The antibody Fv described here covered a surface of helices, short strands and loops on the DsrH-like protein of Acinetobacter proteolyticus, where charged side chains lay beside exposed backbone and nonpolar patches. None of these antibodies was made or assayed; their structures and binding effects are all predictions.

Target sequence: MEQTTLFLVQSAADQAWSDLVKMAQSDDCIVLIGDAAIKVTRSITAAYSNIYCLNNEHSLIVEELRAEILAIDYAQLADLSLKFKRCISLK

Starting Fv, numbered sequentially along each chain: VH: QVQLVQSGAEVKKPGASVKVSCKAFGYTFTSYQIHWVRQAPGQGLEWVGWISPNSGGTKYAQKFQGRVTMTRDTSISTAYMELSRLRSDDTAVYYCARAAQRDASYLLDVWGQGTMVTVSS VL: DIQMTQSPSSVSASVGDRVTIACRASQDILTNLNWYQQRPGKAPQLLIYAASSLQSGVPSRFSGSGSGTDFTLTINSLQPEDFATYYCQQSFSRKFTFGGGTKLEIK

Here is the predicted structure of the unmutated complex.
């Protein structure tokens, strides 16, 4: 059974999205933080099944994509981070 | 009243296609994903896939990939599931359900009444 | 995909009994576990979401617990309307999967 990975996408830089696409599998968990939540596109929500953002940033997501991204608070982010053996931050 | 109303029962021959509709009432259709779940007679619930009505984005269970197409018409608040190349083991009740987001979870809080699809020669 | 294993597959009980139904996930799903009730001939109805939160209108005799891989639905003081089939469902992935169901029958 393959291990899933948690990706923290902390910027909207082209390199961060490029690295995500190169490294992430469709069932990996992706947390969008800050500018990443603002700039996320349909190509990302179409490719990945498990996408999260922080509660206070969910309304910044383009309206058409909000139902595809699950809002979590900081405590839930911490719990999520502790459950994965591999966590990768993309800045 | 929030509800989902599905199209009526269908009888099909093997190799045919079926298209089931799911009309939403009493809420903003584009704010919630629609999931499709089927149940063969005497069996459990099996997830088929989802559609996001705002974006048109979809995901399907691998078992149905290549045979199912989910679409929607936002002007009439209606989702559709089409299943092609039907086999006798596709005989089931097909449900649509709305996915809400609460407490960092997706949940299916409103279900349609179900559409019986019978595939027989 | 995430497999959900539900036990027992059926249970017989009397009105007033306490019943416990188990659900196990093939991987850690945190608290992303929902429970549904399905009465014969009817669509499923949401009972519990996020492992332990009761859906609006669900009687307090229903409770859910667990996190990670092991989850439990408990029904205290069974009523006649509780005889139905119960399904767990993981929502950790939007590629949802359901347990096989537990049929609760009157003794």
């Amino acid at each position: 059974m393959e291990q899933t990975t948690l990706f923290l996408v902390q910027s909207a830089a082209d390199q961060a999205w490029s690295d995500l696409v190169k490294m992430a599998q469709s069932d990996d968990c992706i947390v969008l933080i800050g500018d990443a939540a603002i700039k996320v596109t349909r190509s990302i929500t179409a490719a990945y099944s498990n996408i999260y953002c922080l509660n206070n940033e969910h309304s910044l997501i383009v309206e058409e994509l909000r139902a595809e991204i699950l809002a979590i608070d900081y405590a839930q982010l911490a719990d999520l981070s502790l459950k994965f053996k591999r966590c990768i931050s993309l800045k | 009243q929030v509800q989902l109303v599905q199209s009526g029962a269908e009888v099909k021959k093997p190799g045919a296609s079926v298209k089931v509709s799911c009309k939403a009432f009493g809420y903003t259709f584009t704010s919630y994903q629609i999931h499709w779940v089927r149940q063969a007679p005497g069996q459990g619930l099996e997830w088929v896939g989802w559609i996001s009505p705002n974006s048109g984005g979809t995901k399907y269970a691998q078992k149905f990939q290549g045979r199912v197409t989910m679409t929607r018409d936002t002007s009439i608040s209606t989702a559709y599931m089409e299943l092609s190349r039907l086999r006798s083991d596709d005989t089931a009740v097909y449900y649509c359900a709305r996915a809400a987001q609460r407490d960092a979870s997706y949940l299916l809080d409103v279900w349609g009444q179900g559409t019986m699809v019978t595939v027989s020669s | 995909d995430i497999q959900m294993t539900q036990s027992p597959s059926s249970v017989s009980a009397s009105v007033g009994d306490r019943v416990t139904i188990a659900c196990r996930a093939s991987q850690d799903i945190l608290t992303n576990l929902n429970w549904y009730q399905q009465r014969p001939g009817k669509a499923p109805q949401l009972l519990i979401y996020a492992a332990s939160s009761l859906q609006s209108g669900v009687p307090s005799r229903f409770s859910g617990s667990g996190s990670g891989t092991d989850f439990t639905l408990t029904i205290n003081s069974l009523q006649p309307e509780d005889f139905a089939t119960y399904y767990c469902q993981q929502s950790f992935s939007r590629k949802f999967t359901f347990g096989g169901g537990t049929k609760l029958e009157i003794k």

At the start, the heavy chain gathered around target residues E64 to I72, while the light chain reached target D27, S49, E68 and the region around L80 and K83.

## Design 1: heavy-chain N54

Heavy-chain N54→G was predicted to strengthen binding greatly. In CDR-H2, the asparagine had rested against target E64, which glycine only grazed, and light-chain F92 gained contact with target K83. Since removing a side chain helped, the loop may have needed room, or a backbone shape that glycine adopts easily. This design became the running best.

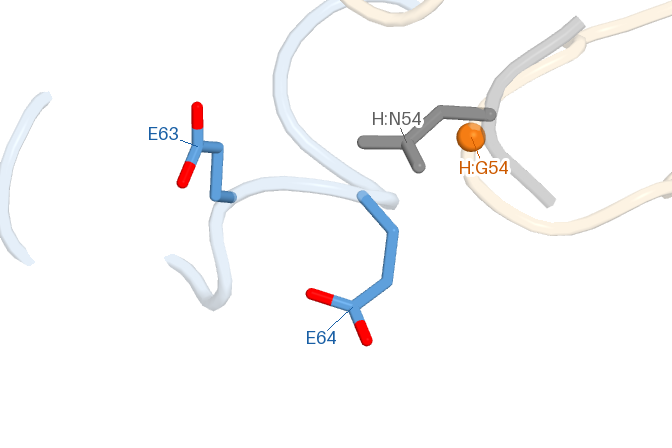
Heavy-chain N54→G near target E63 and E64, with the old side chain gray, the new residue orange and the target's residues blue. Dashes in these pictures mark polar contacts in a single prediction; some don't hold up in repeat predictions, and the text doesn't count them.

## Design 2: heavy-chain Q101 and Y106

Together, heavy-chain Q101→F and Y106→I scored far below the running best and were dropped. Both original CDR-H3 residues had lain against target L70 and hydrogen-bonded to the backbone just before it. The variant could not be placed reliably. Neither new side chain can form such bonds, a plausible cause, although their effects were not separated.

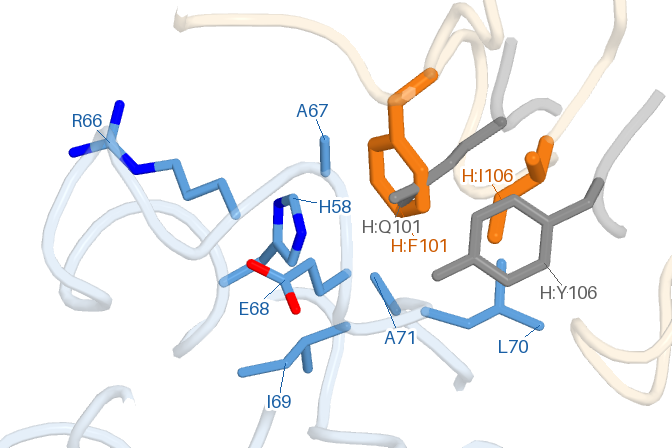
Heavy-chain Q101→F and Y106→I with target H58 and R66 to A71.

## Design 3: heavy-chain Q101

Heavy-chain Q101→E alone was predicted to destabilize the complex severely and was not kept. No dependable binding geometry emerged. Glutamine's amide can donate hydrogen bonds to backbone carbonyls, such as those of target R66, A67 and I69. Glutamate is similar in size but cannot donate, and its negative charge probably suited this site poorly.

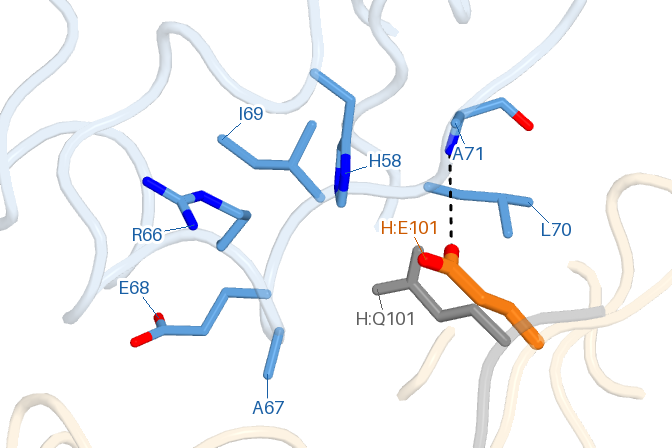
Heavy-chain Q101→E with target H58 and R66 to A71.

## Design 4: heavy-chain G54

With heavy-chain G54→Y, the design underperformed badly in silico, so glycine stayed. The light touch on target E64 gave way to an uncertain arrangement of the complex, perhaps because the loop could not accommodate a ring.

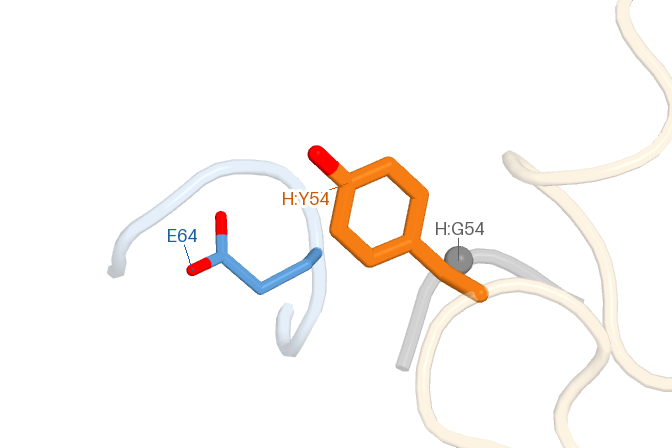
Heavy-chain G54→Y beside target E64.

## Design 5: heavy-chain G54 and light-chain Q27

Pairing heavy-chain G54→K with light-chain Q27→I was predicted to weaken binding sharply, and neither was kept. The original residues had only brushed target E64 and K83, respectively, and the new contacts could not be assigned. Lysine might seem a natural partner for E64, but the result fitted a preference for glycine, without excluding harm from the light-chain mutation.

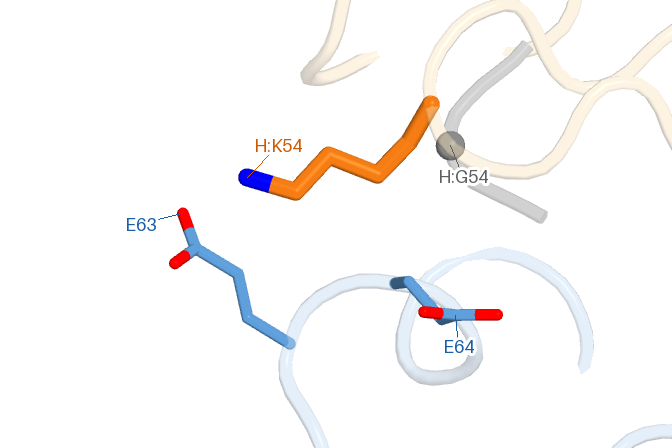
Heavy-chain G54→K beside target E63 and E64.

## Design 6: heavy-chain W50 and Y106

Heavy-chain W50→Y with Y106→P scored far below the running best, which stood. The tryptophan had skimmed target E68, whereas its replacement found no lasting contact. Proline still met target L70 but lacked tyrosine's hydrogen bonds to the backbone of A67, E68 and I69, and heavy-chain Q101 shifted its own bonds. These losses probably mattered, though neither mutation was tried alone.

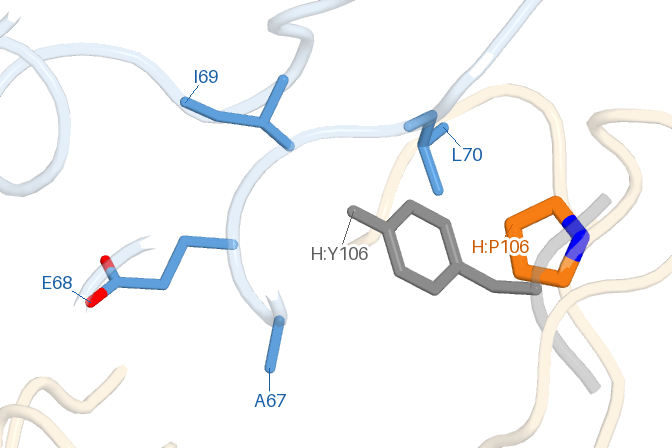
Heavy-chain Y106→P with target A67 to L70.

## Design 7: light-chain D28 and S93

The combination of light-chain D28→Y and S93→Y outperformed the running best in silico, and both were carried forward. In CDR-L1, D28 had leaned on target K83 and bonded to it through its own backbone; Y28 hydrogen-bonded to target D79 and lay against D79, L80 and K83. In CDR-L3, S93 had hardly reached target N50, while Y93 settled against C29. Either ring could have helped by covering more surface.

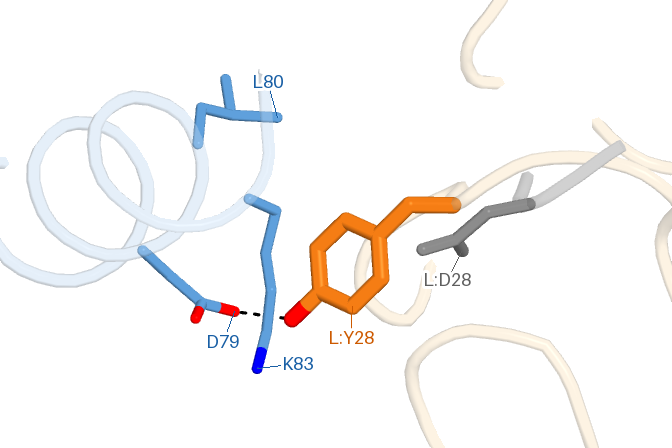
Light-chain D28→Y with target D79, L80 and K83.

## Design 8: heavy-chain Q33

Heavy-chain Q33→K was predicted to destabilize the complex strongly and was discarded. This CDR-H1 glutamine had sat against target A67, and the lysine variant gave no trustworthy model of the complex. Burying a charge beside alanine's methyl group may have been costly, even with target E68 nearby.

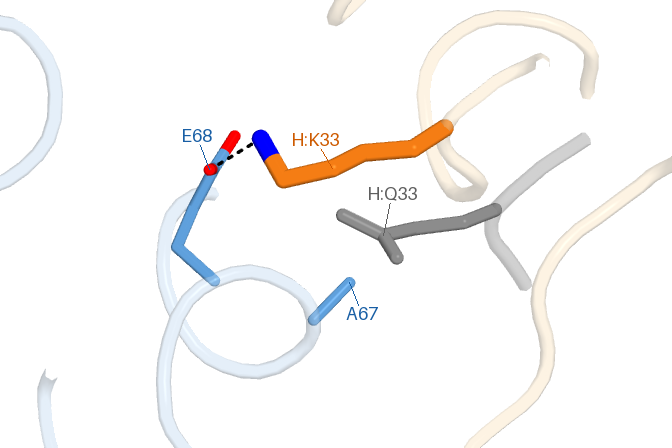
Heavy-chain Q33→K near target A67 and E68.

## Design 9: heavy-chain G57

The heavy-chain G57→S design scored far below the running best and was set aside. Glycine had made glancing contact with target R42, as serine did with R42 and E68, which explained little. Elsewhere, light-chain K95 lost its salt bridge to target D27, and heavy-chain K59 and Q101 lost bonds to the backbone of target T45 and A71. The whole Fv may have shifted.

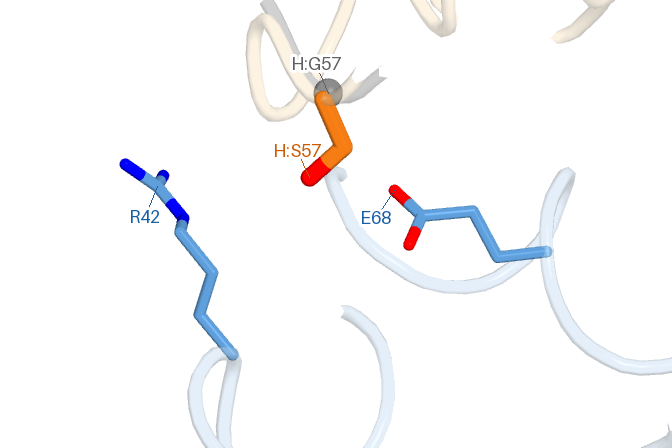
Heavy-chain G57→S near target R42 and E68.

## Design 10: light-chain T31

Light-chain T31→N left predicted binding essentially unchanged and was not adopted. Threonine had scarcely met target Q76, whereas asparagine hydrogen-bonded to it. Such a bond may merely have replaced bonds to water, bringing little net benefit.

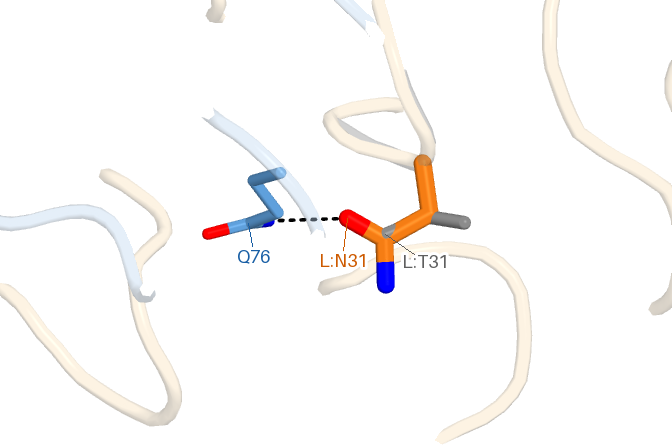
Light-chain T31→N beside target Q76.

## Design 11: heavy-chain Q33

Heavy-chain Q33→L was predicted to stabilize the complex and entered the running best. Leucine kept glutamine's contact with target A67 and extended it to E68. Heavy-chain S52 gained a hydrogen bond to E68, Y106 to its backbone, and S55 to the backbone of target E64. A branched nonpolar side chain plausibly fitted the alanine and the carbon stem of the glutamate, helping its neighbors align.

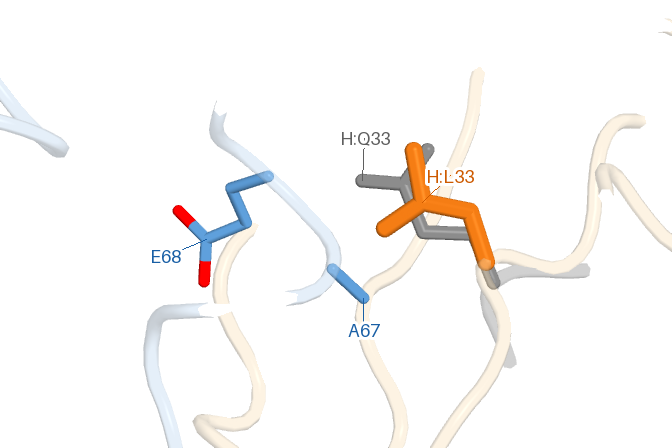
Heavy-chain Q33→L near target A67 and E68.

## Design 12: heavy-chain L33

Heavy-chain L33→H underperformed by a wide margin in silico, so leucine remained. Histidine retained contact with target E68 but lost A67, and heavy-chain W50 and S52 lost their hold on E68. The flat, polar ring apparently disturbed the cluster that leucine had supported.

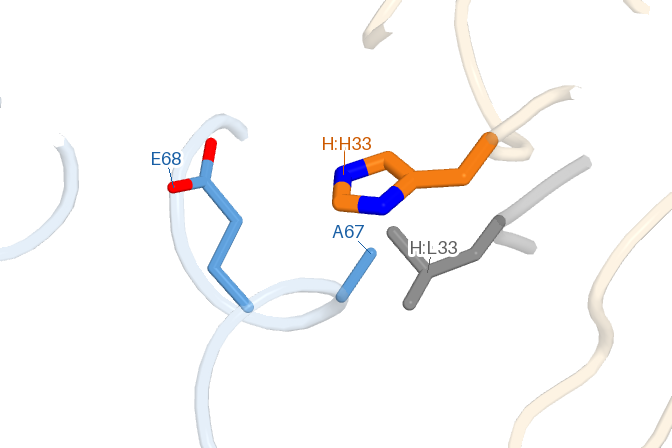
Heavy-chain L33→H near target A67 and E68.

## Design 13: heavy-chain Y32 and S52

Introducing heavy-chain Y32→W and S52→Y was predicted to weaken binding greatly, and both were dropped. Y32 had just reached target A67, while tryptophan made no consistent contact. Y52 spread over target E64, L65, A67 and E68 and bonded to the backbone of E63, but gave up serine's bond to E68. Heavy-chain L33 and S55 also lost contacts, suggesting crowding, although the two mutations were not separated.

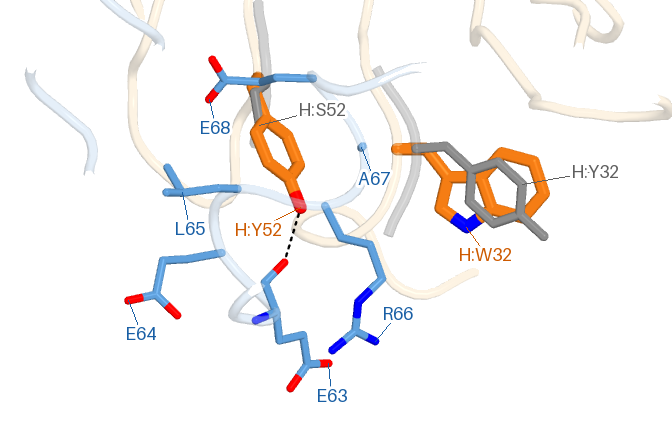
Heavy-chain S52→Y and Y32→W with target E63 to E68.

## Design 14: light-chain Y28

Light-chain Y28→P scored below the running best and was not retained. Tyrosine had bonded to target D79 and rested on D79 and K83; proline only grazed K83. Light-chain F92 also lost its backbone hydrogen bond to target Y52. Either the missing contacts or proline's constraint on the loop could have been responsible.

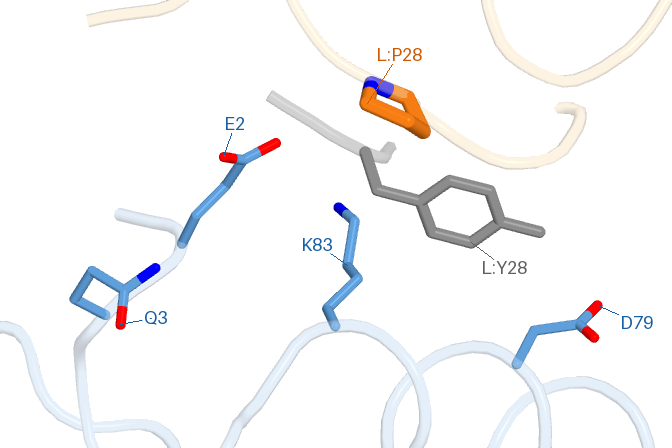
Light-chain Y28→P with target E2, Q3, D79 and K83.

## Design 15: light-chain Y28

The reversion light-chain Y28→D scored about level with the running best, which kept its tyrosine. Aspartate gave up the contacts with target D79 and bonded through its backbone to K83. The ring therefore seemed dispensable, pointing to backbone effects as proline's problem. It also suggested that light-chain S93→Y had supplied the gain in design 7, though the heavy chain had since changed.

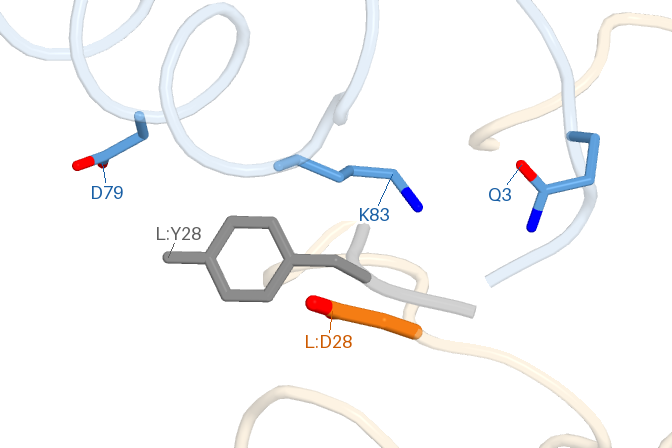
Light-chain Y28→D with target Q3, D79 and K83.

## What the predictions favored

Design 11 was the best overall and scored far above the start. It carried heavy-chain Q33→L and N54→G with light-chain D28→Y and S93→Y.

Final Fv: VH: QVQLVQSGAEVKKPGASVKVSCKAFGYTFTSYLIHWVRQAPGQGLEWVGWISPGSGGTKYAQKFQGRVTMTRDTSISTAYMELSRLRSDDTAVYYCARAAQRDASYLLDVWGQGTMVTVSS VL: DIQMTQSPSSVSASVGDRVTIACRASQYILTNLNWYQQRPGKAPQLLIYAASSLQSGVPSRFSGSGSGTDFTLTINSLQPEDFATYYCQQSFYRKFTFGGGTKLEIK

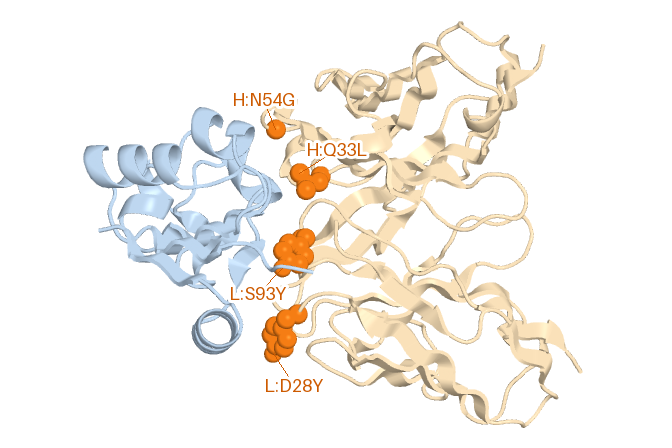
The final complex, with the target pale blue, the binder pale orange and the side chains that differ from the start as orange spheres.

The predictions favored a binder that held the target's backbone from A67 to A71 with neutral hydrogen-bond donors, heavy-chain Q101 and Y106, both also lying against target L70. Around target A67 and E68, they favored nonpolar leucine at heavy-chain 33, alongside W50 and a small, hydrogen-bonding S52, with glycine at 54 and 57.

In the preferred light chain, Y93 met target C29, L30 and F92 covered target L80, R94 bonded to the target's backbone, and K95 paired with target D27. Light-chain position 28 accepted tyrosine or aspartate, and 31 threonine or asparagine.

The models argued against lysine or histidine at heavy-chain 33, side chains at those CDR-H2 glycines, removal of the CDR-H3 donors and proline at light-chain 28. Added contacts seemed to help only when the network around target E68 survived.